Refining a minibinder against a flagellar rod protein

The target is a flagellar basal body rod protein from a Rhodospirillaceae bacterium. The site is mostly helical, running along one stretch from V11 to V29 and another from Y67 to F99, and also takes in the loop residues V31 and R32.

Target sequence: MSIGNAMATAVSGLNNAALTYRTAAHNVVNVRTEGFKALEVRTETHVAGAATVVRRHVVETERPADYAREAITMIQARISYSANAQVITSLGKLSGALFDIKS

Starting binder: NEKIKDKFIDIAAESLAMVEIMEDQEEDEIEEAEEEEEEEDEEEVEEKIENIRQKYAKRGIKLFSKTEKVAKLLLKELEEEEEEEEEEQ

Computed backbone of the complex, before any changes:
């Protein structure tokens, strides 16, 4: 796996974690809203000809928002975000330091 | 009990707004870098985008942890409530 591919993979994971975090935070903000149904991030994979496309989108569930579930989701999303963010920063430091400074 | 739930809602709302602002800022910077693509080498534009992503990734690490302390306290409080209810029943 090249540095460019690893960067793209980490950015994709970062964006997914951010979406998951924002979706859970949105549910928390609406936990006391009458009739509000909790939102959830889902992953869809489509085959378009020779290509495979992965899409993530937000769907409305049938359940109300729940403090415990959303708190857990936000913690898990933060952990995933941090892991991907550290990969991104480490790859940037390695790439810049090795190519620009050393032959 | 209800005080920690109120606090969790408040800090979740604050964090949501700040994350959205940060993501909008990152998107704006990336779009500006991409608009220069026809006038610059493609590798130079890609390097700019990578630098922007590193900048905002570092920022996000700190930003996304803001709710965690309150979230953990809330989970602990909810767990203690369940244990007390089971003992009383």
């Amino acid at each position: 796996m090249s540095i460019g591919n690893a960067m793209a993979t980490a950015v994709s994971g970062l964006n997914n974690a951010a979406l998951t975090y924002r979706t859970a935070a949105h549910n928390v903000v609406n936990v006391r809203t009458e009739g509000f149904k909790a939102l959830e991030v889902r992953t869809e994979t489509h085959v378009a000809g020779a290509a495979t496309v992965v899409r993530r989108h937000v769907v409305e569930t049938e359940r109300p928002a729940d403090y415990a579930r959303e708190a857990i989701t936000m913690i898990q999303a933060r952990i995933s975000y941090s892991a991907n963010a550290q990969v991104i920063t480490s790859l940037g430091k390695l790439s810049g330091a090795l190519f620009d400074i050393k032959s | 009990n209800e005080k920690i739930k109120d606090k969790f809602i408040d800090i979740a709302a604050e964090s949501l707004a700040m994350v959205e602002i940060m993501e909008d800022q990152e998107e704006d910077e990336i779009e500006e870098a991409e608009e220069e693509e026809e006038e610059e080498d493609e590798e130079e534009v890609e390097e700019k985008i990578e630098n922007i992503r590193q900048k905002y990734a570092k920022r996000g690490i700190k930003l996304f942890s803001k709710t965690e302390k309150v979230a953990k306290l809330l989970l602990k409080e909810l767990e203690e409530e369940e244990e007390e209810e089971e003992e009383e029943q």

The 89-residue binder lays two helices against this surface. Each candidate makes one substitution in the running best. All structures here are models of target and binder together, and all outcomes are predictions drawn from them, not measurements.

The first candidate, F64M, is superior to the starting design by the score. On the binder's second helix, F64 sits among target A18, Y21, R78 and Y81, and methionine reaches the same residues. Nearby, binder Q54 and I61 gain contacts with target T89 and S82, while binder A57 and K58 lose theirs with I88 and T89. A flexible chain may fit this space more easily than a rigid ring. F64M is carried forward.

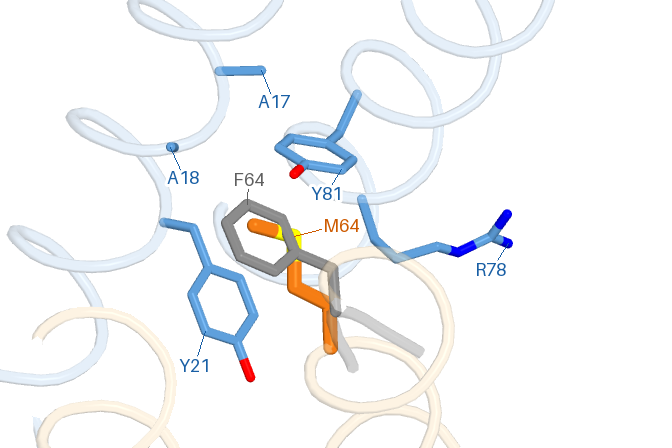
F64M beside target A18, Y21, R78 and Y81, with the old side chain gray, the new one orange and target residues blue. Each close-up shows one of several predicted models, with close polar atoms joined by dashes; the text counts only contacts that most of the models share.

R53Y scores about level with the running best. Tyrosine takes over arginine's contact with target V11 from the second helix, and binder Q54 loses touch with T89. Valine can lie against either an aromatic ring or arginine's carbon chain, so the charge seems dispensable. R53 stays.

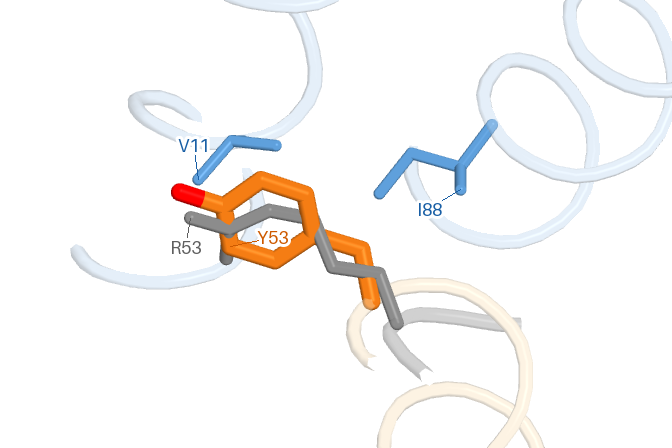
R53Y with target V11 and I88.

With I9S, the score hardly moves. Isoleucine on the first helix rests against target V31, R32 and Y67, whereas the small, polar serine only grazes V28 and V29. Binder F8 picks up Y67 and binder E20 forms a salt bridge with target R22, which may offset the loss. The substitution is not kept.

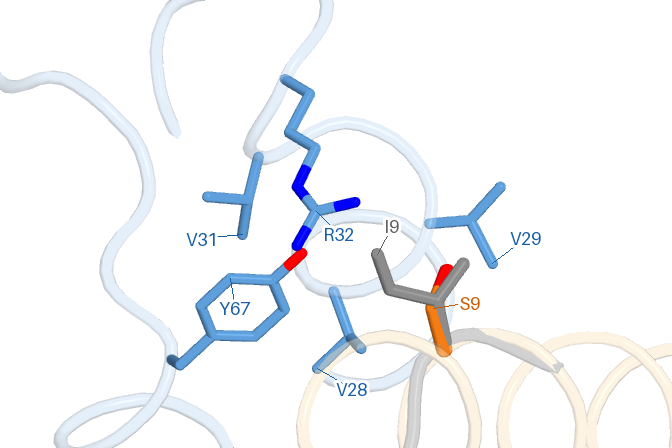
I9S with target V28, V29, V31, R32 and Y67.

Q54T also leaves the score essentially unchanged. Glutamine reaches from the second helix to target I88 and T89, and the shorter threonine only brushes them. Those contacts apparently contribute little, and Q54 remains.

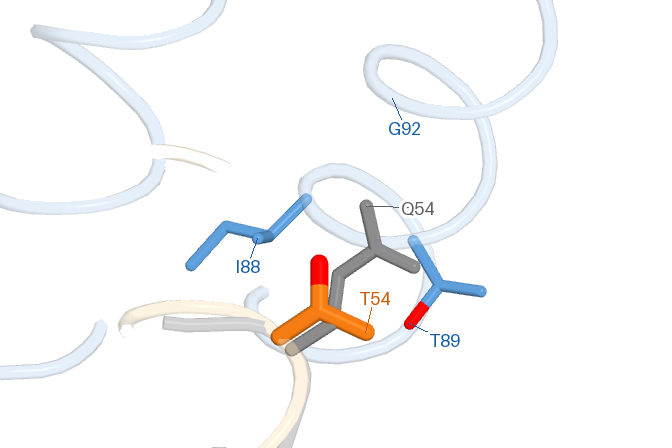
Q54T with target I88, T89 and G92.

The charge reversal E23R is neither superior nor inferior by the score. Glutamate on the first helix forms a salt bridge with target R22. Arginine instead puts a like charge near R22 and hydrogen bonds to target N15. Meanwhile binder E20 pairs with R22, binder L16 gains target A25, and M64 loses A18. The neighboring acid may be covering for the one removed. E23 is retained.

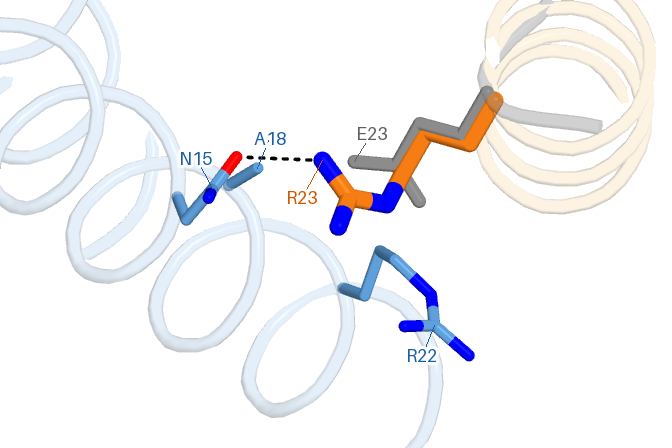
E23R with target N15, A18 and R22.

E68L ties with the running best. On the second helix, glutamate touches target I75 and forms a salt bridge with R78. Leucine lies against both without the charge pairing, binder S65 gains a hydrogen bond to R78, and M64 loses A18. Arginine offers a nonpolar stem as well as a charged tip, which may be why either residue serves. E68 stays.

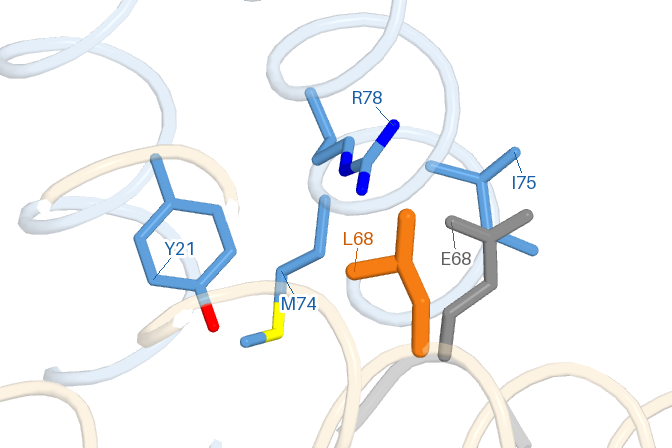
E68L with target Y21, M74, I75 and R78.

I9A makes no real difference to the score and is set aside. Like serine, alanine gives up target V31, R32 and Y67 for a faint touch on V28 and V29, and binder F8 again reaches Y67. With both a polar and a nonpolar small residue tolerated, isoleucine's bulk appears optional.

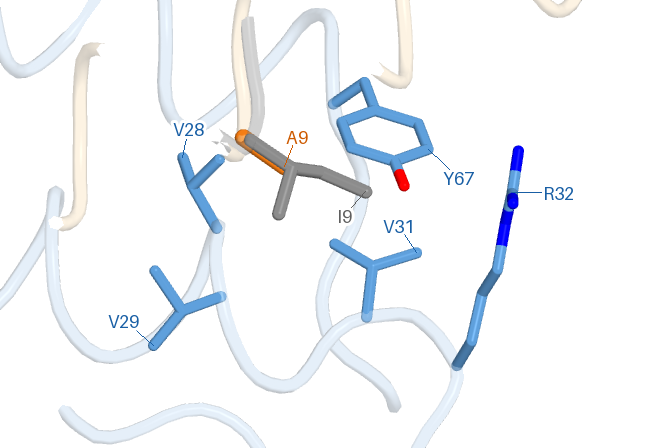
I9A with target V28, V29, V31, R32 and Y67.

For E50Q, the score is much the same as before. Glutamate and glutamine are similar in shape, and both extend from the second helix to target M7. Methionine offers no charge to pair with, so neutralizing the acid plausibly matters little. E50 remains.

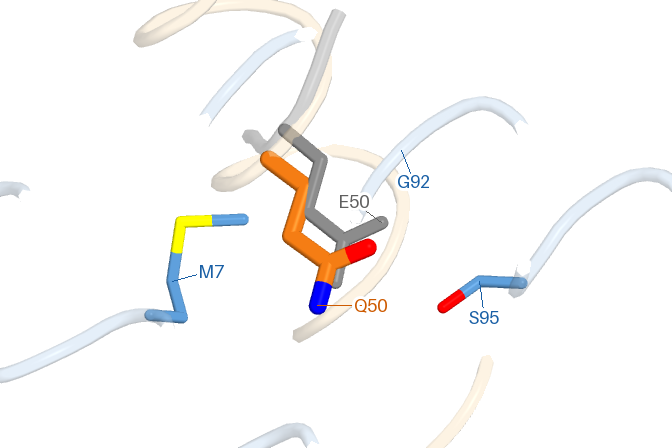
E50Q with target M7, G92 and S95.

A13S comes out even by the score. Alanine on the first helix is only just within reach of target V29, and so is serine. The added hydroxyl finds no hydrogen bond on the target, and the running best is unchanged.

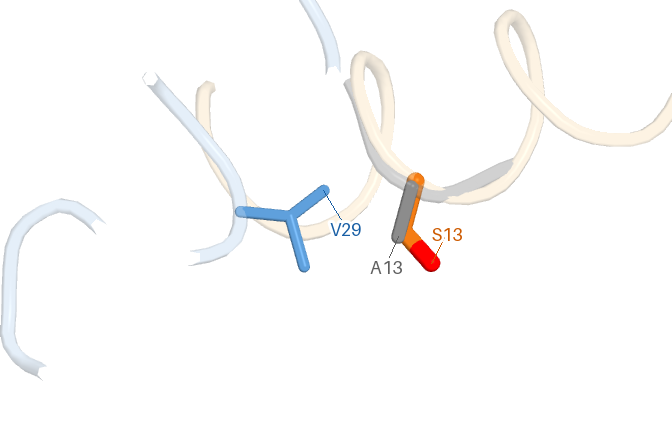
A13S with target V29.

The score shows no clear response to E2D. At the start of the first helix, glutamate forms a salt bridge with target R32, which aspartate, one carbon shorter, scarcely reaches. Binder D6 also pairs with R32 and may make the lost bridge redundant. E2 stays.

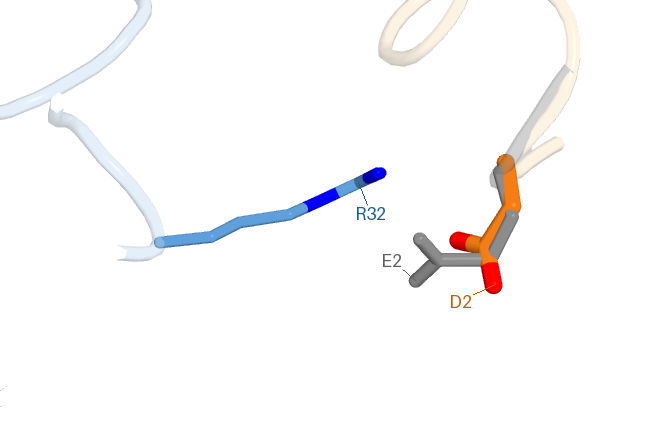
E2D with target R32.

L75Y is far inferior by the score. Leucine, late in the second helix, nestles against target A68, A71 and I72. Tyrosine leaves this patch and meets target A8 instead. Its neighbors come away too: binder E68, L74 and L78 lose their contacts with target I75, Y67 and A68, respectively. The likely reason is that a long ring with a polar tip cannot fit this close, nonpolar surface, and the modeled binder shifts. L75 is retained.

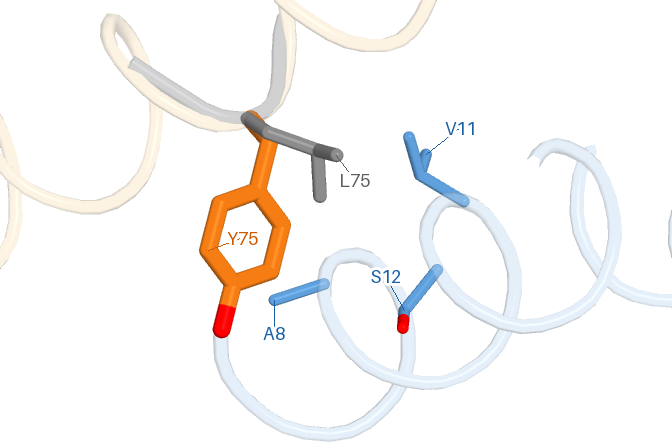
L75Y with target A8, V11 and S12, showing the old binder superimposed on the new pose.

K5F scores on a par with the running best. Lysine on the first helix lies along target Y67, phenylalanine does likewise, and binder F8 gains a contact with the same tyrosine. An aromatic partner seems to offer no advantage over lysine's carbon chain, so K5 remains.

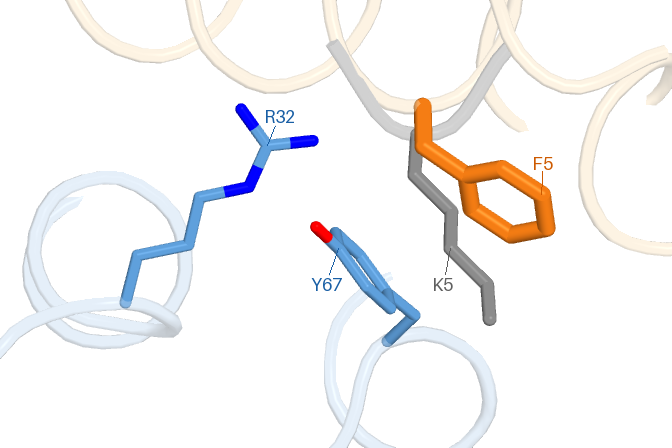
K5F with target R32 and Y67.

R53H brings no appreciable change in score and is not adopted. Histidine keeps the contact with target V11, and a backbone hydrogen bond appears between binder Y56 and target Y81. Arginine, tyrosine and histidine all perform alike here, suggesting that V11 is undemanding about its partner.

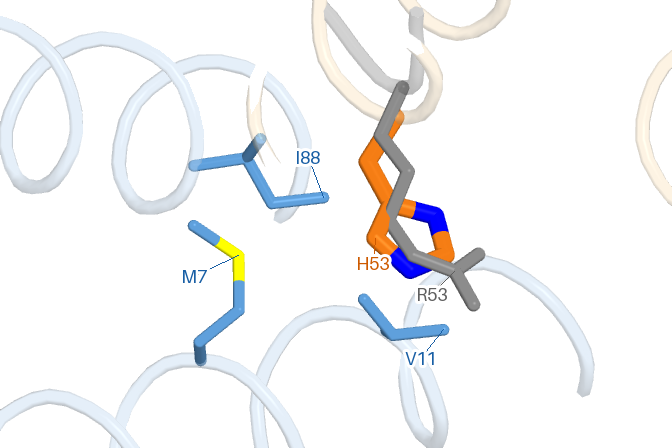
R53H with target M7, V11 and I88.

Q54N is likewise a draw by the score. Asparagine drops glutamine's contact with target I88 but stays against T89 and hydrogen bonds to it. A new hydrogen bond need not be a net gain, since polar groups give up water to form it. Q54 stays.

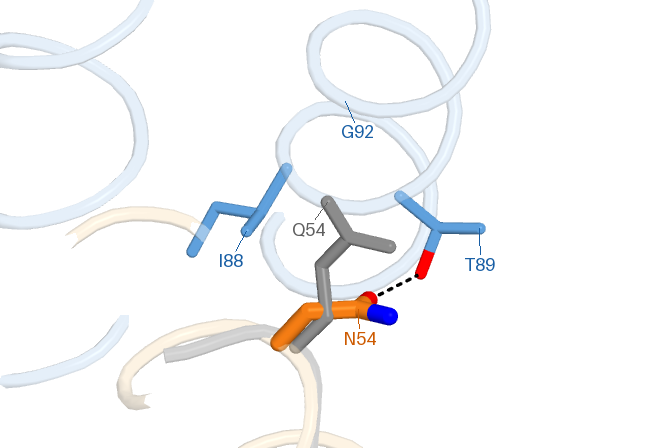
Q54N with target I88, T89 and G92.

By the score, G60I is superior to the running best. Glycine on the second helix has no side chain and hardly meets target Y81, whereas isoleucine presses against it. Binder Q54 loses target I88, and binder A57 and I61 both lose A85. Covering the tyrosine with a nonpolar group probably outweighs those losses, and replacing a flexible glycine may also steady the helix. G60I joins F64M in the running best.

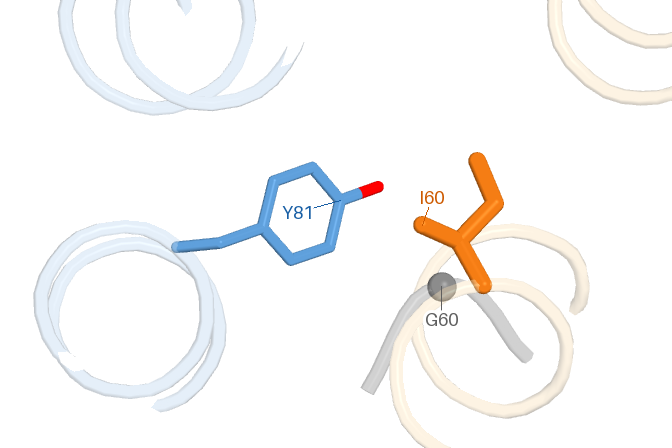
G60I with target Y81.

E50L roughly matches this new running best by the score. Glutamate now lies against target G92, and leucine keeps that contact while adding I88. The extra nonpolar contact brings no evident benefit, so E50 is retained.

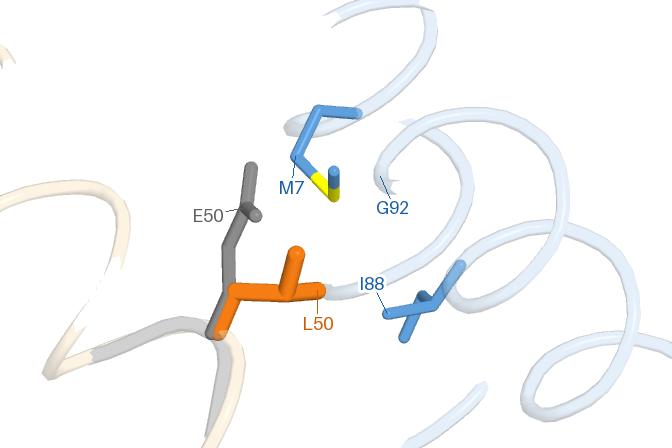
E50L with target M7, I88 and G92.

The best design overall is F64M/G60I. It is far superior to the start by the score, and its interface is predicted with confidence.

Final binder: NEKIKDKFIDIAAESLAMVEIMEDQEEDEIEEAEEEEEEEDEEEVEEKIENIRQKYAKRIIKLMSKTEKVAKLLLKELEEEEEEEEEEQ

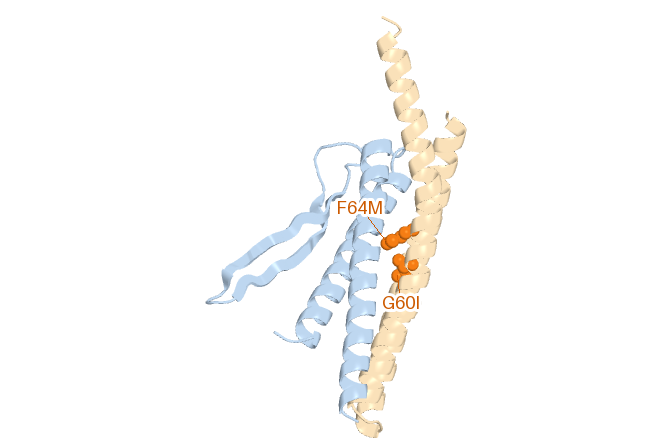
The final complex, with the target pale blue, the binder pale orange and the substituted side chains as orange spheres.

Against this target, the predictions favor well-fitted nonpolar side chains along the binder's second helix. They prefer isoleucine to glycine at position 60, against target Y81, and methionine to phenylalanine at 64, among target Y21, R78 and Y81. At 75 they favor a compact leucine against target A68, A71 and I72, where tyrosine is the substitution to avoid. Binder F8, L16, V19, A71, L74 and L78 supply further nonpolar contact, and S15 and T67 hydrogen bond to target Y21, though none of these was varied.

Binder acids pair with target R22, R32 and R78, but the bridges from E2, E23 and E68 can each be given up singly with little predicted cost. Binder positions 5, 9, 13, 50, 53 and 54 tolerate the alternatives tried without gaining from them. The predictions thus favor filling the space around target Y81 and preserving the fit near target A68 and I72 over simply adding contacts elsewhere.